The target is a signal transduction histidine kinase dimerisation/phosphoacceptor domain-containing protein from Chloroflexota.

Target sequence: MTDKLMRCATHILDSASNLLHNADDAILTPPQLKSICALHDVAERLMQECEQLQADPLPDAILRVEHRLRNTLTSLRGYSKFLASERMGPLSREQHLDLLRIEDGITDFIIALDKEMVKAAPGATAVA

Starting minibinder sequence: MESRLERNRKALKKLLELSRELERSGDVDPLEQAKALKEFVEKQDIPKDLKDFLIESADEAIEQIKAAPNERRKRQAVEEFRFMVQLALEFDVD

Computed backbone of the complex, before any changes:
């Protein structure tokens, strides 16, 4: 398991939640707000996927869900980078910090995921 | 003005089509795909700020591919670039 994955997903979701709450203090464009809401929804999806993985008793569960996890991370990074680009309008310093925390969490998640994939790989789990 | 928005949309759609064609061919590795997509963007007659955004995004994909430990991570970087183009299409042309 994957306590590291859960911790990373929690960090990402907490940062996305803070980003969404900070949006209430700023006048955001509709595209910015929509993108922040989408980012938060995707962070919730990542957390749900990690919870489902944690509940799966099979040792190769990670192999079955890897593609889905990576797709979710692609969406997270996409929305995060698109918001940070300010093409939809400027963001506050605090909002940029939240996006940096999200990006750091994504990086840590990917590293942890790669480690879990090595552990679960046929060469690692097979008697050889 | 309306023609400009249509030109931008057309360029983004062609970029997505090129990305899918390069991936489907199987003959072009992810690094070459990202470089070809960057070159396509450089040649487009689109506003400088949109062009710079797409070039920066392609450069990020190139760096991720160079640092990637395996083929799956390299393909993910190209997919991330494609997602950024889709977001630009959704938001920059409306």
């Amino acid at each position: 398991m994957t306590d590291k994955l859960m911790r990373c997903a929690t960090h990402i979701l907490d940062s996305a939640s803070n980003l969404l709450h900070n949006a209430d203090d700023a006048i955001l464009t509709p595209p910015q707000l929509k993108s922040i809401c989408a980012l938060h929804d995707v962070a919730e999806r990542l957390m749900q996927e990690c919870e489902q993985l944690q509940a799966d008793p099979l040792p190769d569960a990670i192999l079955r869900v890897e593609h889905r996890l990576r797709n979710t991370l692609t969406s997270l990074r996409g929305y995060s980078k698109f918001l940070a680009s300010e093409r939809m309008g400027p963001l506050s310093r605090e909002q940029h910090l939240d996006l940096l925390r999200i990006e750091d969490g994504i990086t840590d998640f990917i590293i942890a995921l790669d480690k879990e994939m090595v552990k679960a790989a046929p060469g690692a789990t097979a008697v050889a | 003005m309306e023609s400009r928005l249509e030109r931008n949309r057309k360029a983004l759609k062609k970029l997505l089509e090129l990305s899918r064609e390069l991936e489907r061919s199987g003959d072009v590795d992810p690094l070459e795909q990202a470089k070809a997509l960057k070159e396509f963007v450089e040649k487009q007659d689109i506003p400088k700020d949109l062009k710079d955004f797409l070039i920066e995004s392609a450069d990020e994909a190139i760096e991720q591919i160079k640092a990637a430990p395996n083929e799956r991570r390299k393909r993910q970087a190209v997919e991330e670039f494609r997602f950024m183009v889709q977001l630009a299409l959704e938001f920059d042309v409306d």

All structures and binding changes here are computed predictions, unconfirmed by measurement.

## Mutant 1

Do the binder mutations Q64->E, R72->Y, F83->G and M84->E do anything to binding?

Result: Yes, they are predicted to weaken it greatly.

On binder helix 4, R72 forms a salt bridge with target E66, while F83 and M84 cover the target surface around G78. Binder Q64 only grazes the target. The mutant cannot be placed reliably, plausibly because it removes a ring and puts a charge on a hydrophobic patch.

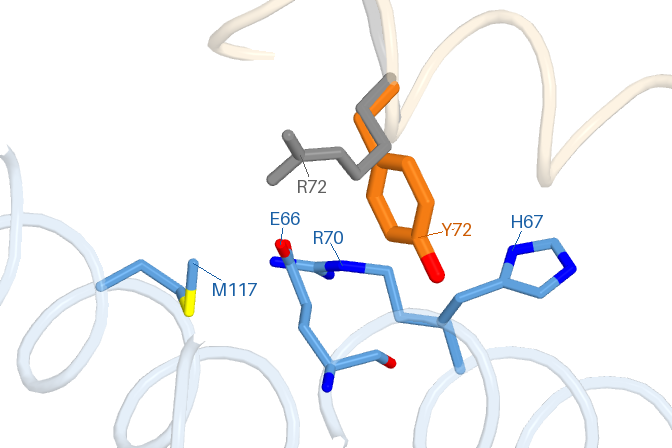
R72->Y overlaid on the parent's pose near target E66, H67, R70 and M117, with the old side chain gray, the new orange and target residues blue. Only one of the repeated predictions is pictured each time, with dashes for its possible hydrogen bonds; the text counts only contacts that most of the models share.

## Mutant 2

Were the binder to carry L87->D, how would it fare?

Result: Likely far worse than the parent sequence.

L87, on helix 4, rests against target G78, Y79 and F82. With aspartate, no convincing complex emerges, probably because burying a carboxylate there costs it its water without supplying a partner charge.

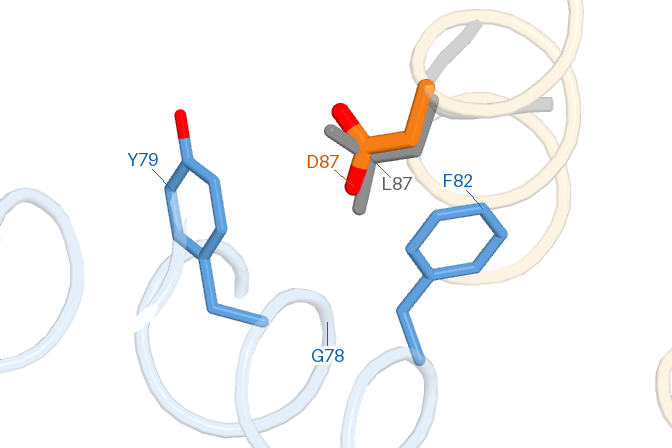
L87->D overlaid on the parent's pose, beside target G78, Y79 and F82.

## Mutant 3

In what direction, if any, would F53->S and F91->Y move binding?

Result: Downward, by prediction.

On helix 3, F53 lies against target F82, S85 and R87, whereas serine only brushes R87. At binder loop position 91, tyrosine keeps the contacts with target P31, K34, F82 and M88 and adds a hydrogen bond to S35. The missing ring at 53 seems the likelier cause.

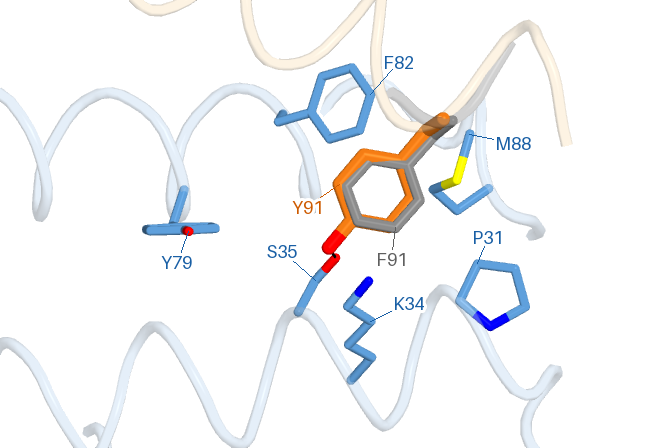
F91->Y among target P31, K34, S35, Y79, F82 and M88.

## Mutant 4

Is Q76->L good news, bad news or neither?

Result: Bad news, as predicted binding suffers badly.

Q76, on helix 4, hydrogen-bonds to target T74 and the backbone of R70. Leucine still touches R70 but can make neither bond, and binder R72 stops packing against target E66. This site appears to need glutamine's polar tip.

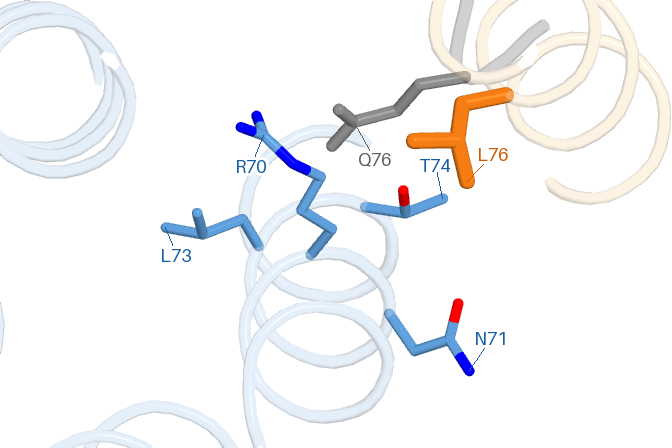
Q76->L beside target R70, N71, L73 and T74.

## Mutant 5

A quick check on Q76->K, F83->Q, M84->G and L87->Y: gain, loss or wash?

Result: A large predicted loss.

These mutations replace the hydrogen-bonding glutamine along with the hydrophobic cluster around target G78. No dependable binding mode remains, and the blame cannot be pinned on any one change.

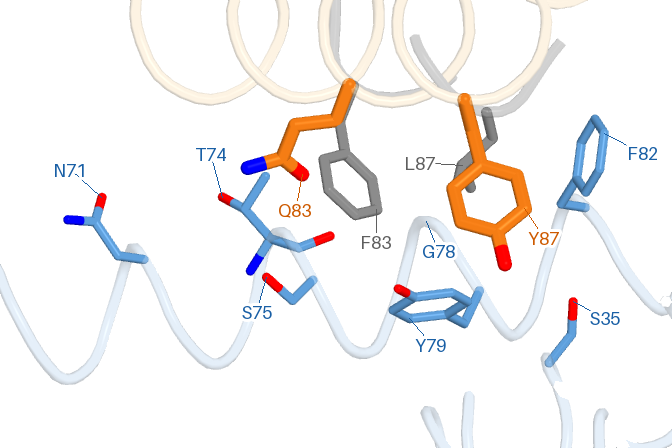
L87->Y and F83->Q overlaid on the parent's pose, near target S35, N71, T74, S75, G78, Y79 and F82.

## Mutant 6

Does N70->S do anything to binding?

Result: Yes, it is predicted to strengthen it.

Neither asparagine nor serine keeps a lasting hold on the target from this binder loop position, so the contacts do not explain the gain. This mutant becomes the parent sequence.

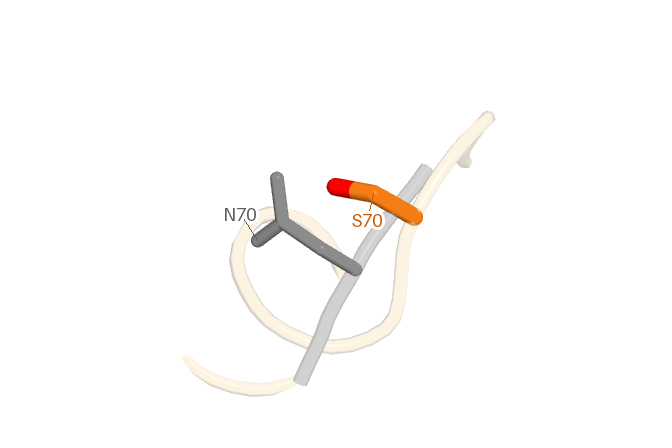
N70->S, with no target residue close enough to draw.

## Mutant 7

How would a binder carrying Q76->T and F91->W fare?

Result: Likely far worse than the parent sequence.

Threonine loses Q76's hydrogen bond to target R70 and scarcely reaches T74. Tryptophan keeps F91's contacts and adds target S35, while binder R73 leaves target I110. Threonine may be too short, though the bulkier tryptophan could also contribute.

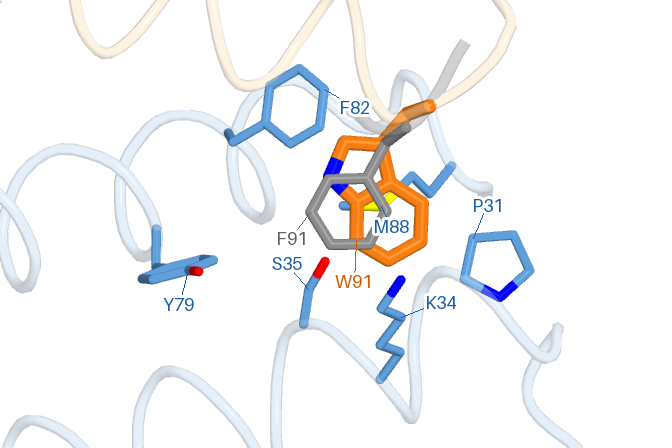
F91->W among target P31, K34, S35, Y79, F82 and M88.

## Mutant 8

Which way, if any, would D49->Q and F83->S move binding?

Result: Sharply downward, in the model.

In the parent, D49 on helix 3 pairs with target R87, and F83 covers target S75, G78 and Y79. The mutant has no reliable placement. Glycine leaves room on a helix surface that a ring can fill and serine probably cannot.

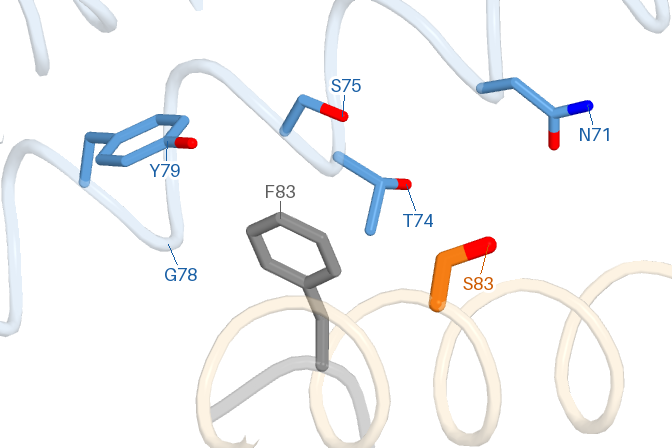
F83->S near target N71, T74, S75, G78 and Y79.

## Mutant 9

Are L50->T, F53->L, F83->W and F91->T good news, bad news or neither?

Result: Bad news, with a steep predicted fall in binding.

Binder L50, F53 and F91 together enclose target F82, R87 and M88. Smaller replacements may loosen that grip, and tryptophan may overfill the F83 site, but there is no trustworthy complex to check against.

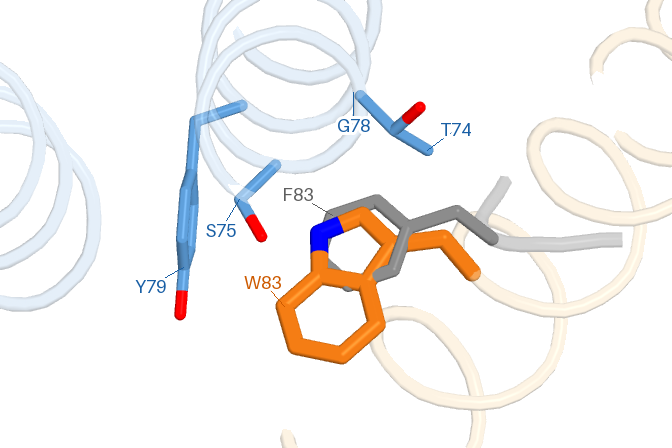
F83->W beside target T74, S75, G78 and Y79.

## Mutant 10

A quick check on E90->D: gain, loss or wash?

Result: A predicted loss.

E90, on helix 4, only just reaches target K34 in this parent. Aspartate has the same charge but is one carbon shorter and makes no persistent contact, suggesting that reach matters.

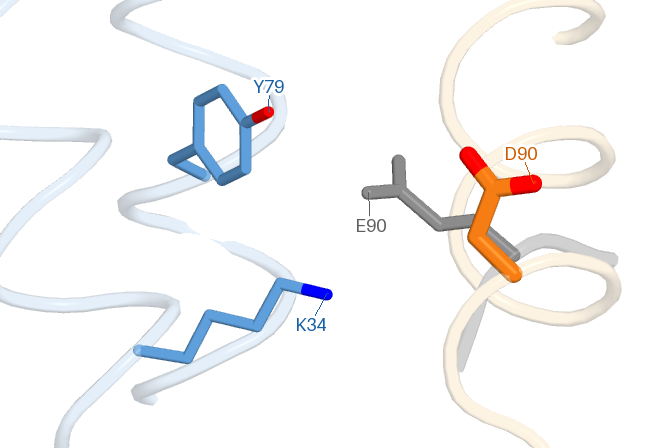
E90->D near target K34 and Y79.

## Mutant 11

Does F91->Y alone do anything to binding?

Result: Not really, it is predicted to be neutral.

Tyrosine preserves the ring's packing, and its extra hydrogen bond to target S35 brings no evident benefit. This points to F53->S as the problem in mutant 3. The parent sequence keeps F91.

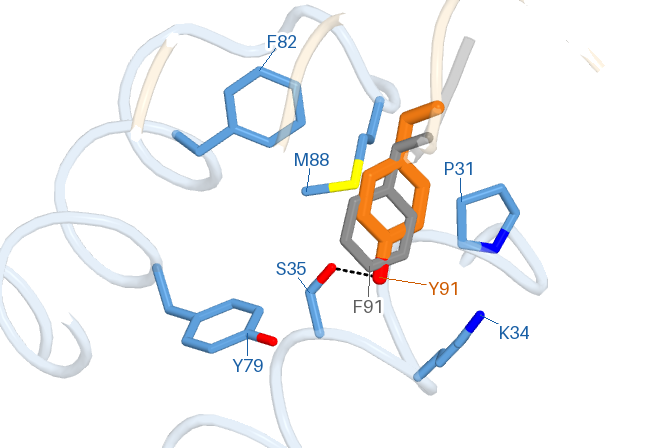
F91->Y with target P31, K34, S35, Y79, F82 and M88.

## Mutant 12

Were the binder to carry P69->V and R72->Q, how would it fare?

Result: Likely better than the parent sequence.

In the binder loop, valine meets target D114, where proline had no stable contact. Binder R72 sits near the similarly positive target R70, and glutamine keeps that contact without the charge while also touching target E66. Added packing and reduced repulsion may outweigh the lost salt bridge between binder R73 and target D114. Both mutations carry forward.

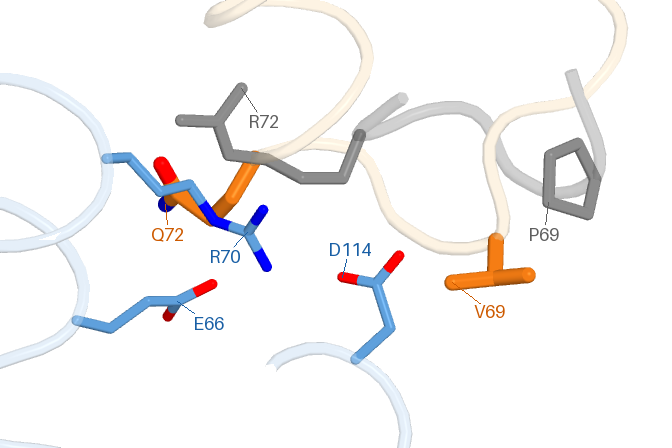
R72->Q and P69->V near target E66, R70 and D114.

## Mutant 13

In what direction, if any, would F53->E, V69->Q, R73->Y and E80->R move binding?

Result: Far downward, by prediction.

On helix 4, E80's salt bridge to target R77 gives way to an arginine beside target R70, a likely repulsion. Binder position 53 loses target S85 and R87, position 69 loses D114, and position 73 moves from I110 to E66. The whole binder shifts, obscuring individual effects.

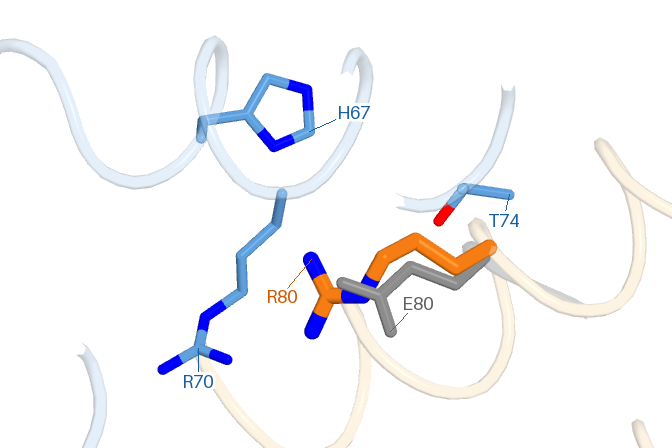
E80->R near target H67, R70 and T74, with the parent overlaid on the new pose.

## Mutant 14

Are R73->W and F91->Y good news, bad news or neither?

Result: Bad news, as computed binding drops heavily.

Tryptophan removes a positive charge near target R70 and R77, keeps I110 and adds contacts with L113 and D114, while Y91 picks up target K34. However, binder V69 loses target D114 and binder Q72 loses target E66. Since F91->Y was neutral earlier, tryptophan is the suspect, perhaps by displacing its neighbors.

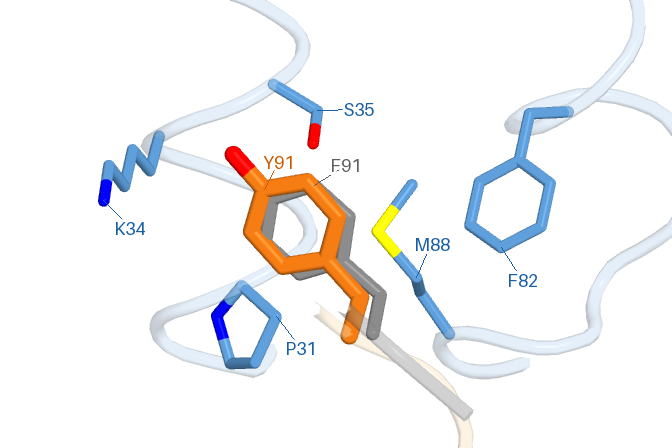
F91->Y near target P31, K34, S35, F82 and M88.

## Mutant 15

A quick check on D49->S, Q72->A, M84->I and F91->Y: gain, loss or wash?

Result: A predicted gain.

Binder position 49 trades its salt bridge to target R87 for a backbone hydrogen bond. A72 keeps target R70 but loses E66, I84 keeps target G78 but loses K81 and F82, and Y91 matches phenylalanine's contacts. This leaner interface does not explain the improvement, and no single mutation can take the credit. All four enter the parent sequence.

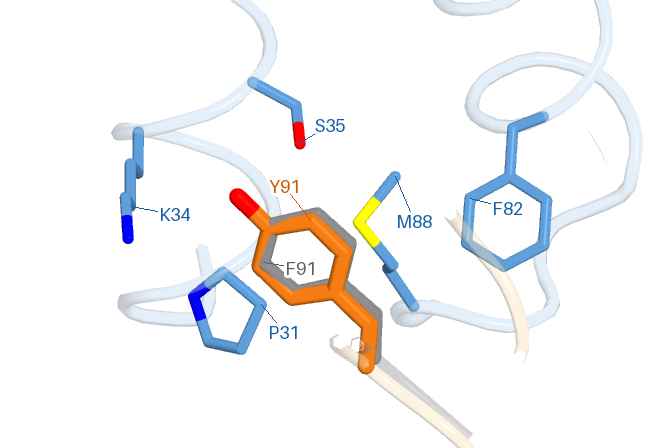
F91->Y beside target P31, K34, S35, F82 and M88.

## Mutant 16

How would a binder carrying L50->N, F53->D, Q76->L and Y91->S fare?

Result: Likely far worse than the parent sequence.

Small polar side chains replace those wrapping target F82, R87 and M88, and leucine cannot reproduce Q76's hydrogen bonds to target R70. Together these probably explain why no credible complex appears.

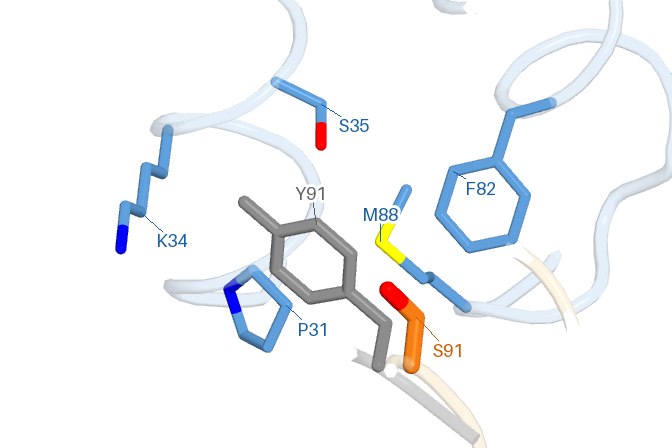
Y91->S near target P31, K34, S35, F82 and M88.

## What this target wants

The best design is mutant 15, predicted to bind far better than the start. It carries D49->S, P69->V, N70->S, R72->A, M84->I and F91->Y.

Final sequence: MESRLERNRKALKKLLELSRELERSGDVDPLEQAKALKEFVEKQDIPKSLKDFLIESADEAIEQIKAAVSEARKRQAVEEFRFIVQLALEYDVD

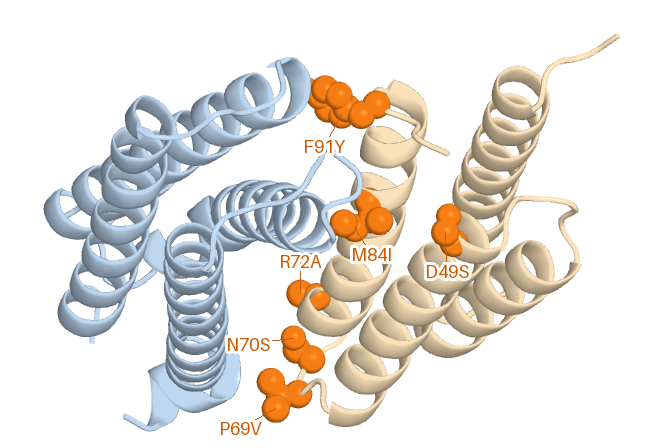
The final complex, with the target pale blue, the binder pale orange and side chains that differ from the start as orange spheres.

The predictions favor a hydrophobic binder face over target G78, Y79, F82 and M88: phenylalanine at 53 and 83, leucine at 87, isoleucine or methionine at 84, and phenylalanine or tyrosine at 91. Around it, they favor glutamine at 76 to hydrogen-bond with target R70, and glutamates at 80 and 90 facing target R77 and K34. Single mutations support L87, Q76 and E90 most directly.

At the binder's edge, the favored designs have valine at 69, serine at 70 and uncharged alanine or glutamine at 72. The predictions argue against charges or tiny side chains in the hydrophobic face, shortened polar contacts, extra positive charge near target R70 and, more tentatively, bulky aromatics at binder position 73.